# Minibinder design against an Acidobacteriota four-helix bundle protein

Target sequence: MTPRELKTRTEEFSKAIVAFCAPLLEGVRTRDIARQLLRSGTAVDANYGSAQRGRSHDEFTARLGVVFDESSEAKGWLDLMQRAALIPETDALQSLQRESDELTRIFAVAYRTARAKQATKRAEKGKRRDSSIKQ

Starting minibinder: MSRSLSSRASRERMRRVVRRRARRLRRRYGPNNPAVNLFERIILALVDAGPGDDDHPNSDGDFDADEILALMDIFERYIEDRARRQ

Here is the predicted structure of the unmutated complex.
């Protein structure tokens, strides 16, 4: 999957989260959890967009860590909505649970890969400076 | 860290931003567009639910100014998509 395809997935996820949460934000029993889901779910795309615009690999890696955390948090809120029976089990709820789980898995791998590359770049920069001058 | 909406002045400035965007969207998509009405109602409620109204600071669900701006952008894309579907 290309970075462009992944960006499209996070954009579609954000729109689906907005559509899903909007009516729940008006319900007394659902508004608090819906607010948290809305924040975490939309943060996935916002932070992935920022990661793509980052000017260094260190910034990219840090942003991917946030994307992973936010997608995992969004999954947690969706799972809680189901477990606590706060809303009916609908195709929309199940679809968002599947997509949040898939995005979490994708960003877990992306973050680990970026971390490994970050470590390699730091080791290479450390080695370039070992030139001795006698005397 | 992030721009907080903890002060009355900062919330009032954000409310003006939200209303201005809602007016622009109504000009484009119609004065009684249900999606634009939902946009304005929800976003203003999130701005107003900030820390200053319950006398206790910060819940985990509170949105700062940057988060409100990003959410408005996403909501506008949602409204645009609905308009394309007629």
């Amino acid at each position: 999957m290309t970075p462009r395809e992944l960006k499209t997935r996070t954009e579609e996820f954000s729109k689906a989260i907005v559509a899903f949460c909007a009516p729940l934000l008006e319900g007394v029993r659902t508004r608090d959890i819906a607010r948290q889901l809305l924040r975490s779910g939309t943060a996935v795309d916002a932070n992935y967009g920022s990661a793509q615009r980052g000017r260094s690999h260190d910034e990219f890696t840090a942003r991917l860590g946030v994307v992973f955390d936010e997608s995992s948090e969004a999954k947690g809120w969706l799972d809680l909505m189901q477990r606590a029976a706060l809303i009916p089990e609908t195709d929309a709820l199940q679809s968002l649970q599947r997509e949040s789980d898939e995005l979490t898995r994708i960003f877990a791998v992306a973050y680990r890969t970026a971390r490994a590359k970050q470590a390699t770049k730091r080791a290479e920069k450390g080695k370039r400076r070992d030139s001795s001058i006698k005397q | 860290m992030s721009r907080s909406l903890s002060s009355r002045a900062s919330r009032e400035r954000m409310r003006r931003v939200v209303r201005r965007r809602a007016r622009r969207l109504r000009r484009r998509y119609g004065p009684n567009n249900p999606a634009v009405n939902l946009f304005e109602r929800i976003i203003l409620a999130l701005v107003d639910a900030g820390p200053g109204d319950d006398d206790h600071p910060n819940s985990d669900g509170d949105f700062d100014a940057d988060e409100i701006l990003a959410l408005m952008d996403i909501f506008e894309r949602y409204i645009e998509d609905r308009a394309r579907r007629q």

The target, a four-helix bundle protein from an Acidobacteriota bacterium, offers a helical face where nonpolar V18, A19, A22, L25 and L38 lie among charged K15, E26, R35, R39 and D45. The 86-residue binder meets it with helix 2, helix 3 and the loop between them.

Nothing here is measured in a lab: structures and outcomes alike are computed predictions. Substitutions are always in the binder, and each mutant is built on and compared with the reference, the best design so far.

## The loop and its flanking helices

F63N/E67D ranks lower than the starting design. Loop residue F63 originally lies against target R35, L38 and R39, while E67 on helix 3 forms a salt bridge with that same R39. The mutant has no reliable predicted pose, which could reflect the lost ring, the shorter acid or both.

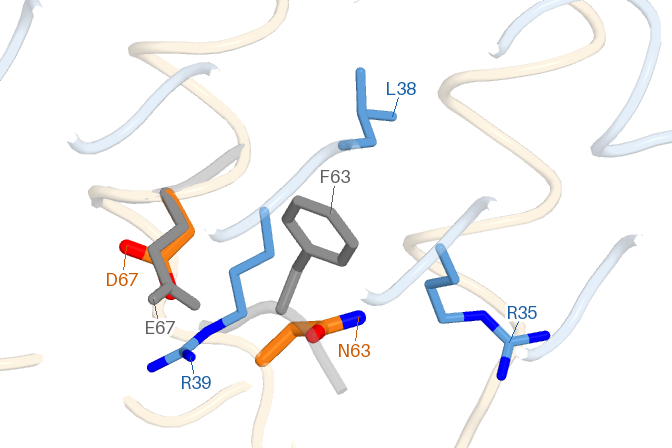
F63N/E67D overlaid on the earlier pose near target R35, L38 and R39, with old side chains gray, new ones orange and target residues blue. Here and below, any dashes link polar atoms that lie close in one sampled model; some don't hold up in repeat predictions, and the text doesn't count them.

D62L also ranks lower. The loop aspartate only grazes target R35 and R39, yet with leucine the binder cannot be placed with confidence. Such light contacts do not explain the result.

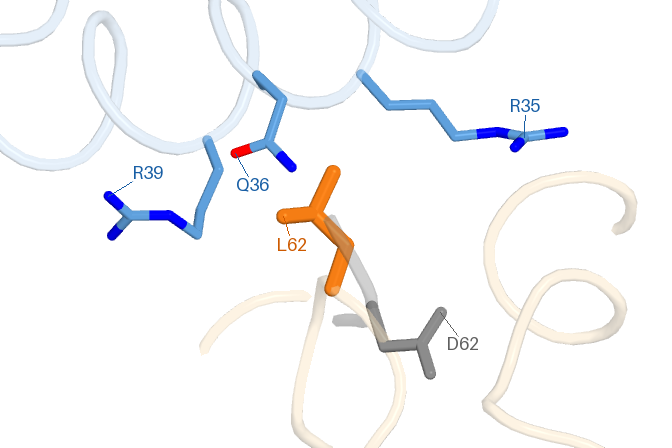
D62L beside target R35, Q36 and R39.

With E67W/D81Y, the design ranks lower. Aromatic rings replace helix 3 acids that pair with target R39 and K15, respectively. No dependable pose emerges, plausibly because neither ring supplies the negative charge these basic partners favor.

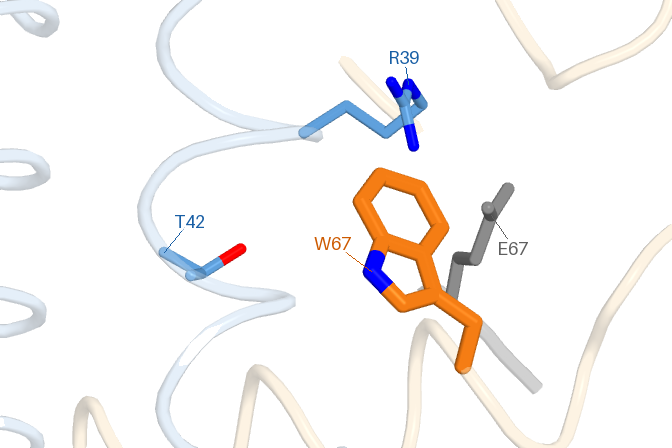
E67W beside target R39 and T42.

R41Q/E67R ranks below the reference. Glutamine removes the helix 2 charge that pairs with target E26, and arginine puts a positive charge where E67 meets target R39. Either could account for the uncertain placement.

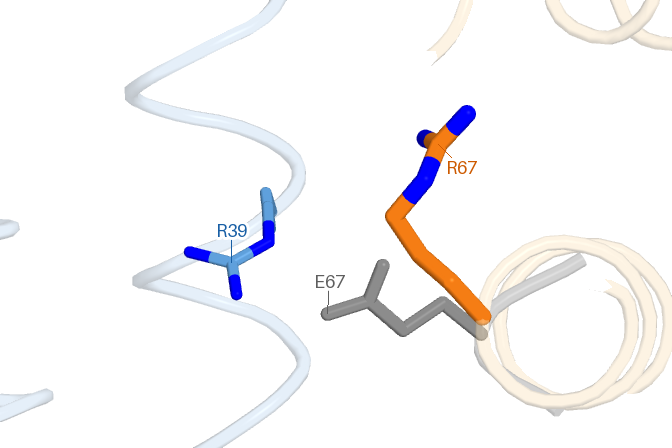
E67R overlaid on the earlier pose, with target R39.

## Helix 3 and the edge by target R35

The I74E/R77Y mutant ranks lower. On helix 3, I74 nestles among target S14, K15, V18 and T42, and R77 forms a salt bridge with target D45. Burying an acid beside a valine may be costly, but the pose is unresolved and the two effects cannot be separated.

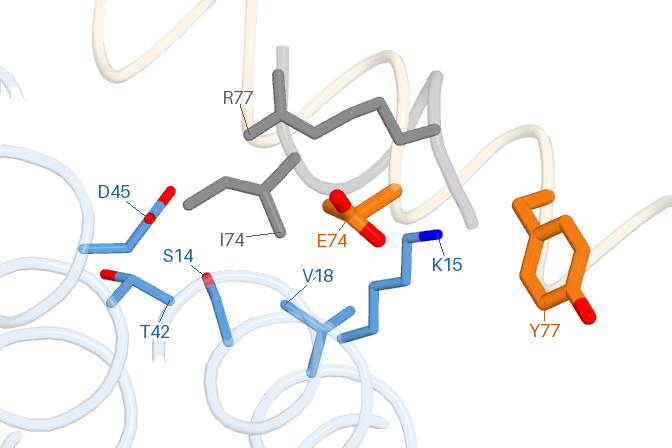
I74E/R77Y with target S14, K15, V18, T42 and D45.

A49Q/I74Q likewise ranks lower. It enlarges a helix 2 alanine that just brushes target R35, and it makes position 74 polar. The complex becomes uncertain, perhaps because an amide is a poor partner for target V18.

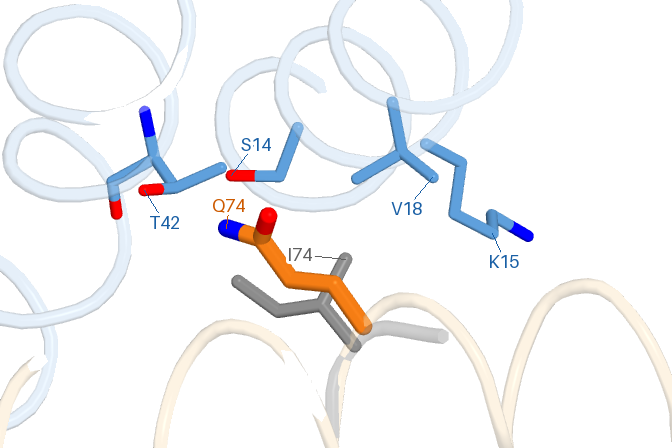
I74Q overlaid on the earlier pose, with target S14, K15, V18 and T42.

Combining substitutions as D62Q/L71H lowers the rank. In the reference, helix 3 residue L71 makes a nonpolar contact with target L38. A more polar histidine may suit that spot less well, though the loop also loses a charge and there is no trustworthy pose to inspect.

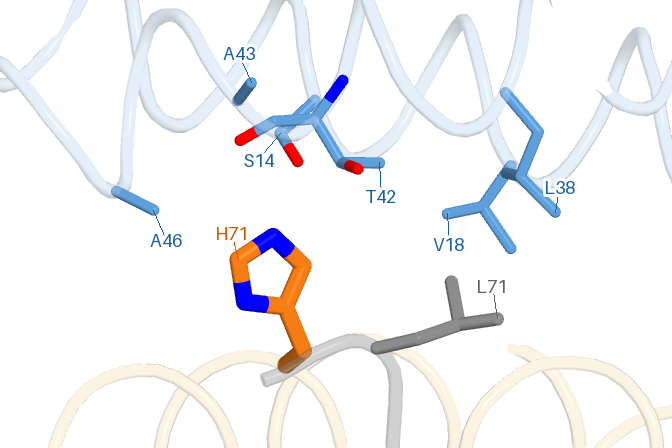
L71H with target S14, V18, L38, T42, A43 and A46.

E67I/L71D ranks lower. It reverses the chemistry at both positions, offering a hydrocarbon to target R39 and an acid to target L38. That mismatch is a likely reason the binder finds no clear placement.

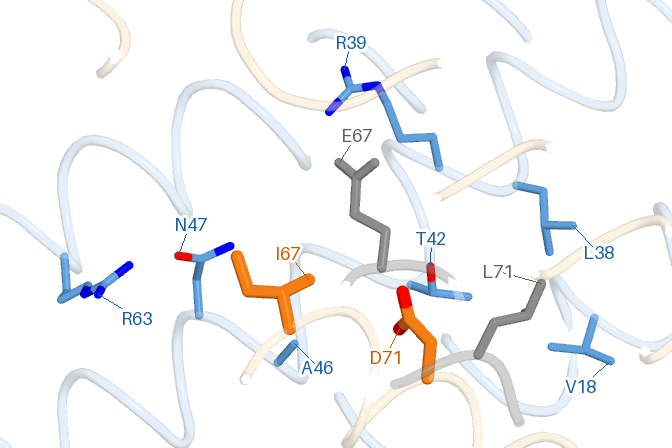
E67I/L71D with target V18, L38, R39, T42, A46, N47 and R63.

F63L/L71D, too, ranks below the reference. Both original side chains rest on target L38, so shrinking one and charging the other probably weakens the nonpolar cover there. The resulting pose is unreliable.

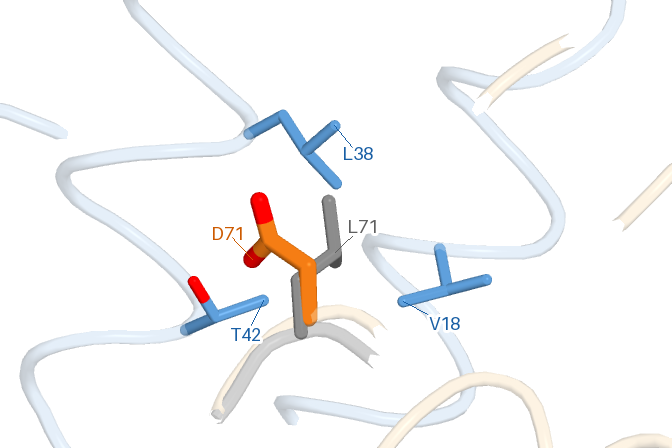
L71D overlaid on the earlier pose, with target V18, L38 and T42.

The loop mutant G61S/F63Y ranks lower. G61 skims target R35 and Q36, and F63 covers target L38 and the nearby arginines. Serine may restrict the loop, or the tyrosine hydroxyl may fit poorly; the prediction is too uncertain to tell.

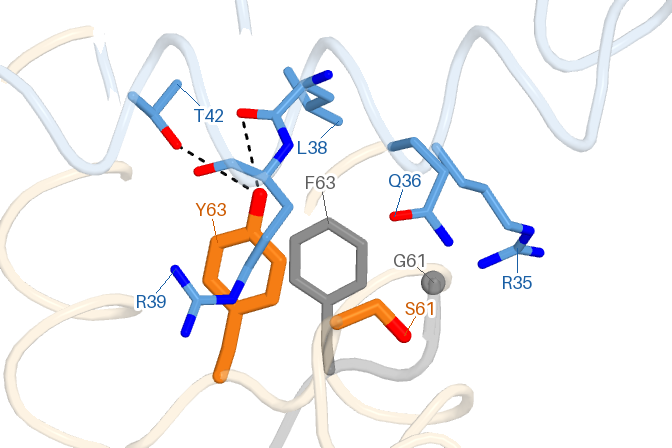
G61S/F63Y with target R35, Q36, L38, R39 and T42.

On its own, I74F ranks lower. The side chain stays nonpolar, yet the binder loses its well-defined position, suggesting that the space among target S14, K15, V18 and T42 does not readily hold a ring.

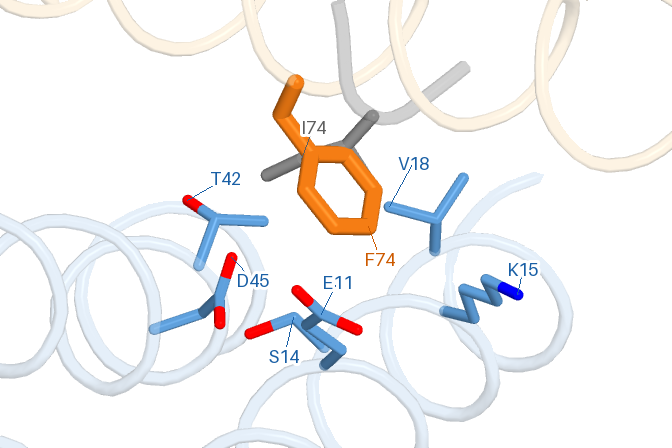
I74F with target E11, S14, K15, V18, T42 and D45.

R77G ranks far higher and becomes the reference. The salt bridge to target D45 disappears, and glycine makes only glancing contact with target K15. Elsewhere, binder I42 and F75 both gain contact with target A22. Removing the long arginine may let the helices settle against the nonpolar face, outweighing the lost charge pair.

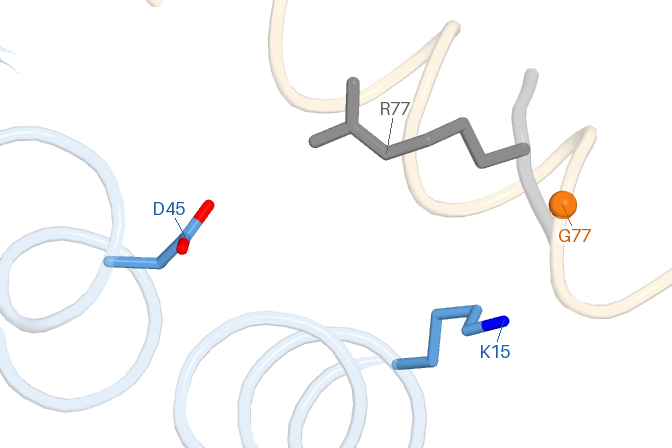
R77G with target K15 and D45.

## The charged rim

D62L, now on the R77G background, ranks far lower. In this reference, D62 forms a salt bridge with target R35 and a backbone hydrogen bond with target R39. Leucine cannot keep the salt bridge, which may be why no convincing pose remains.

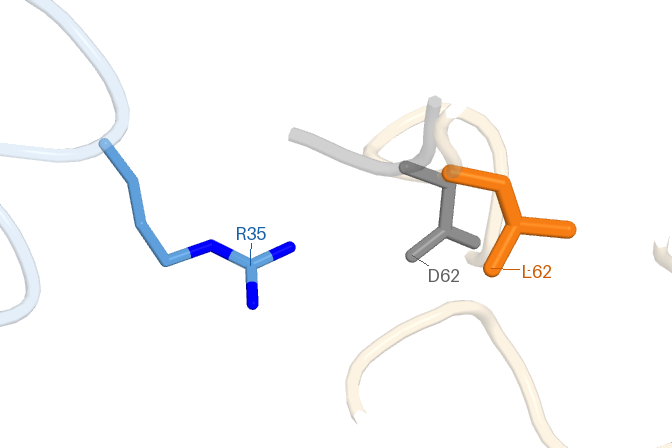
D62L overlaid on the earlier pose, with target R35.

With R41K, the design ranks much lower. R41 both lies against target E26 and pairs with its charge. Lysine is also positive but leaves the placement in doubt, so arginine's reach and flat, hydrogen-bonding tip appear to matter.

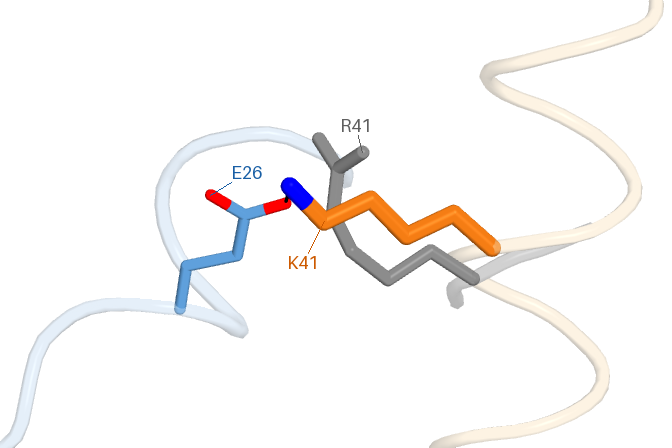
R41K with target E26.

S59A/D62E ranks lower. Loop position 59 has no consistent target contact before or after. E62 keeps the backbone hydrogen bond to target R39 but loses the salt bridge to target R35, and binder G61 loses its backbone hydrogen bond to R35 as well. The longer acid may shift the loop, although S59A could contribute.

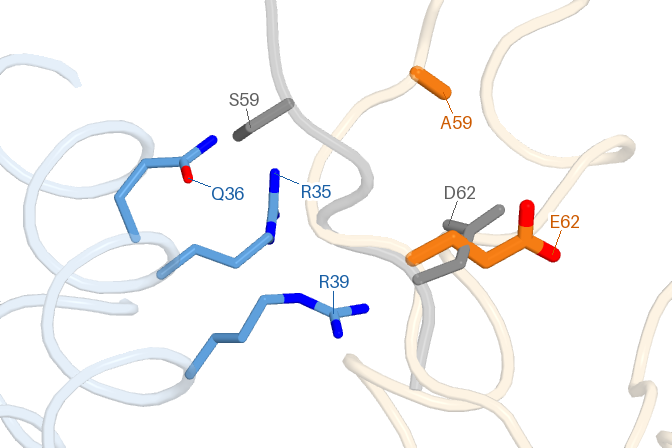
S59A/D62E with target R35, Q36 and R39.

## The nonpolar face and the adjoining loop

L71V/Y78L ranks far higher, and both substitutions join R77G in the reference. On helix 3, V71 keeps the contact with target L38 but gives up target T42. Where Y78 rests on target A19, L78 also reaches target K15 and V18.

Other contacts shift too: binder L46, A49 and E67 now press against target L38, R35 and R39, respectively. The binder's own L38 leaves target A22, and its D81 is no longer near the like-charged target E12. Smaller aliphatic side chains seem to fit this face better, but neither substitution can be credited alone.

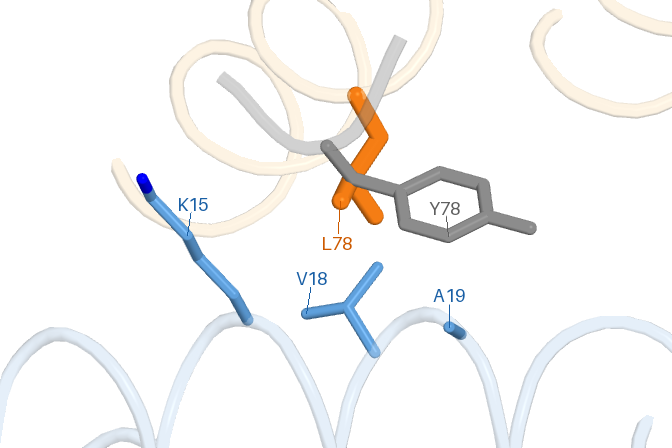
Y78L with target K15, V18 and A19.

N58D leaves the rank about the same and is not kept. Neither the amide nor the acid at this loop position makes lasting contact with the target, consistent with the lack of effect.

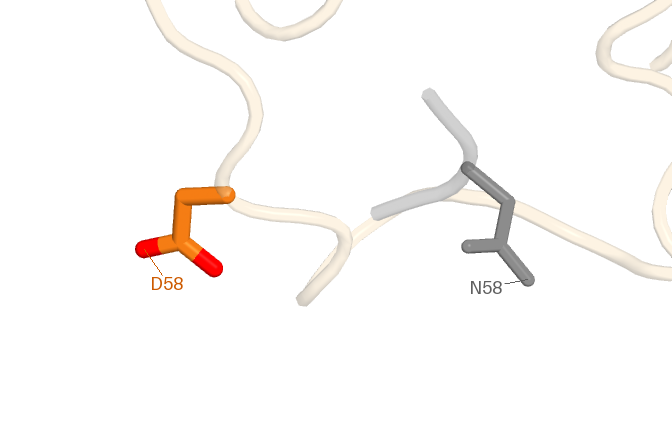
N58D with the earlier binder overlaid on the new pose and no target residue close enough to draw.

I43V/D62L ranks far lower. Position 43, on helix 2, has no regular target contact in either form. D62 now only grazes target R39, whereas L62 lies against target R35, Q36 and R39, and binder I42 loses target A22. The new loop contacts may come at the expense of helix 2, or valine may alter the binder's internal packing.

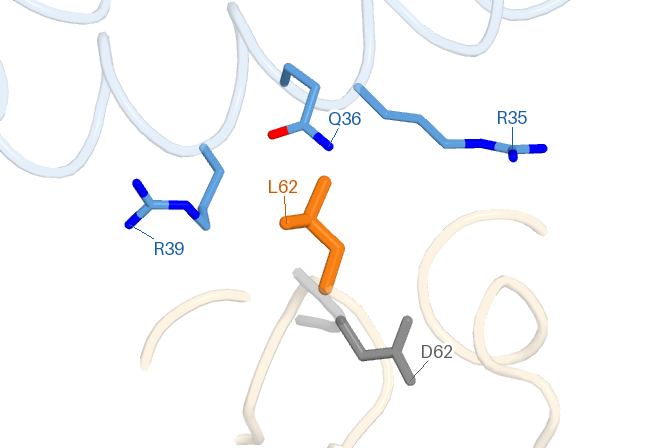
D62L with target R35, Q36 and R39.

D62L/I74A ranks higher and becomes the reference. Here L62, like the aspartate before it, only brushes target R39. A74 retains target S14 while giving up target K15, V18 and T42, and binder A70 and V71 take over contact with T42. Binder I42 and F75 lose target E26 and A22, respectively, and binder D81 again approaches target E12.

Alanine may let helix 3 sit closer to target T42. Because the other D62L mutants rank lower, I74A is a plausible contributor, but it is never tested alone.

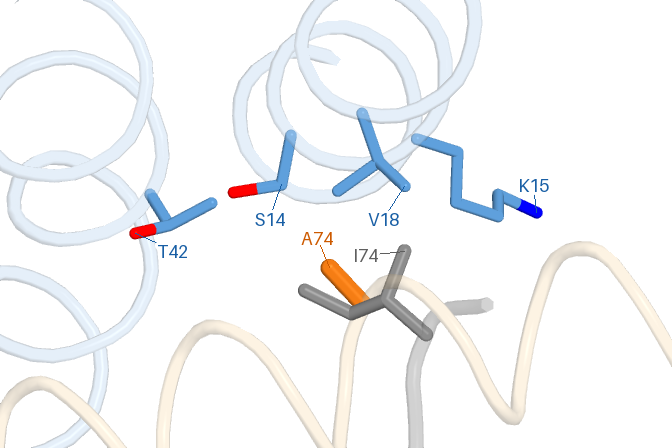
I74A with target S14, K15, V18 and T42.

## The whole interface

The best design carries D62L/L71V/I74A/R77G/Y78L. It ranks far higher than the start, and its interface is predicted with confidence.

Final sequence: MSRSLSSRASRERMRRVVRRRARRLRRRYGPNNPAVNLFERIILALVDAGPGDDDHPNSDGLFDADEILAVMDAFEGLIEDRARRQ

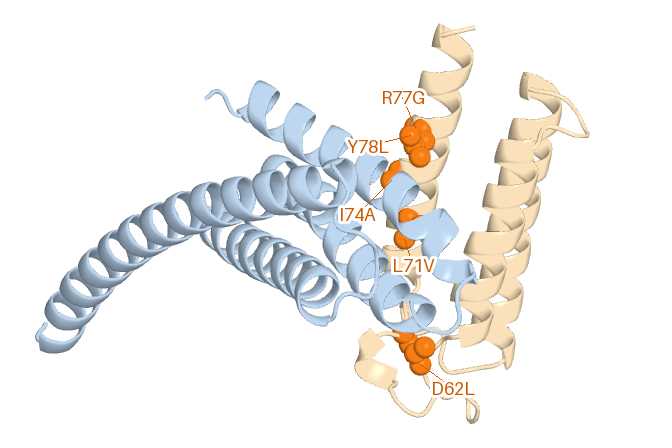
The final complex, with the target pale blue, the binder pale orange and side chains that differ from the start as orange spheres.

The predictions favor a compact, nonpolar face on binder helix 3: A70 and V71 at target T42, A74 at target S14, F75 at target V18, and L78 across target K15, V18 and A19. Position 77 does far better as glycine than as arginine, despite the lost salt bridge. Binder L46, F63 and V71 cover target L38, and binder I42 covers target A22 and L25.

Around this patch, the favored design keeps complementary charges, pairing binder R41, E67 and D81 with target E26, R39 and K15, respectively. Only position 41 is tested alone, and there arginine is preferred to lysine. Position 62 depends on context, with aspartate the safer choice wherever it pairs with target R35.

The predictions argue against phenylalanine at binder position 74. On the weaker evidence of paired substitutions, they also discourage polar side chains at 71 and 74, replacing F63, and giving up the acids at 67 and 81.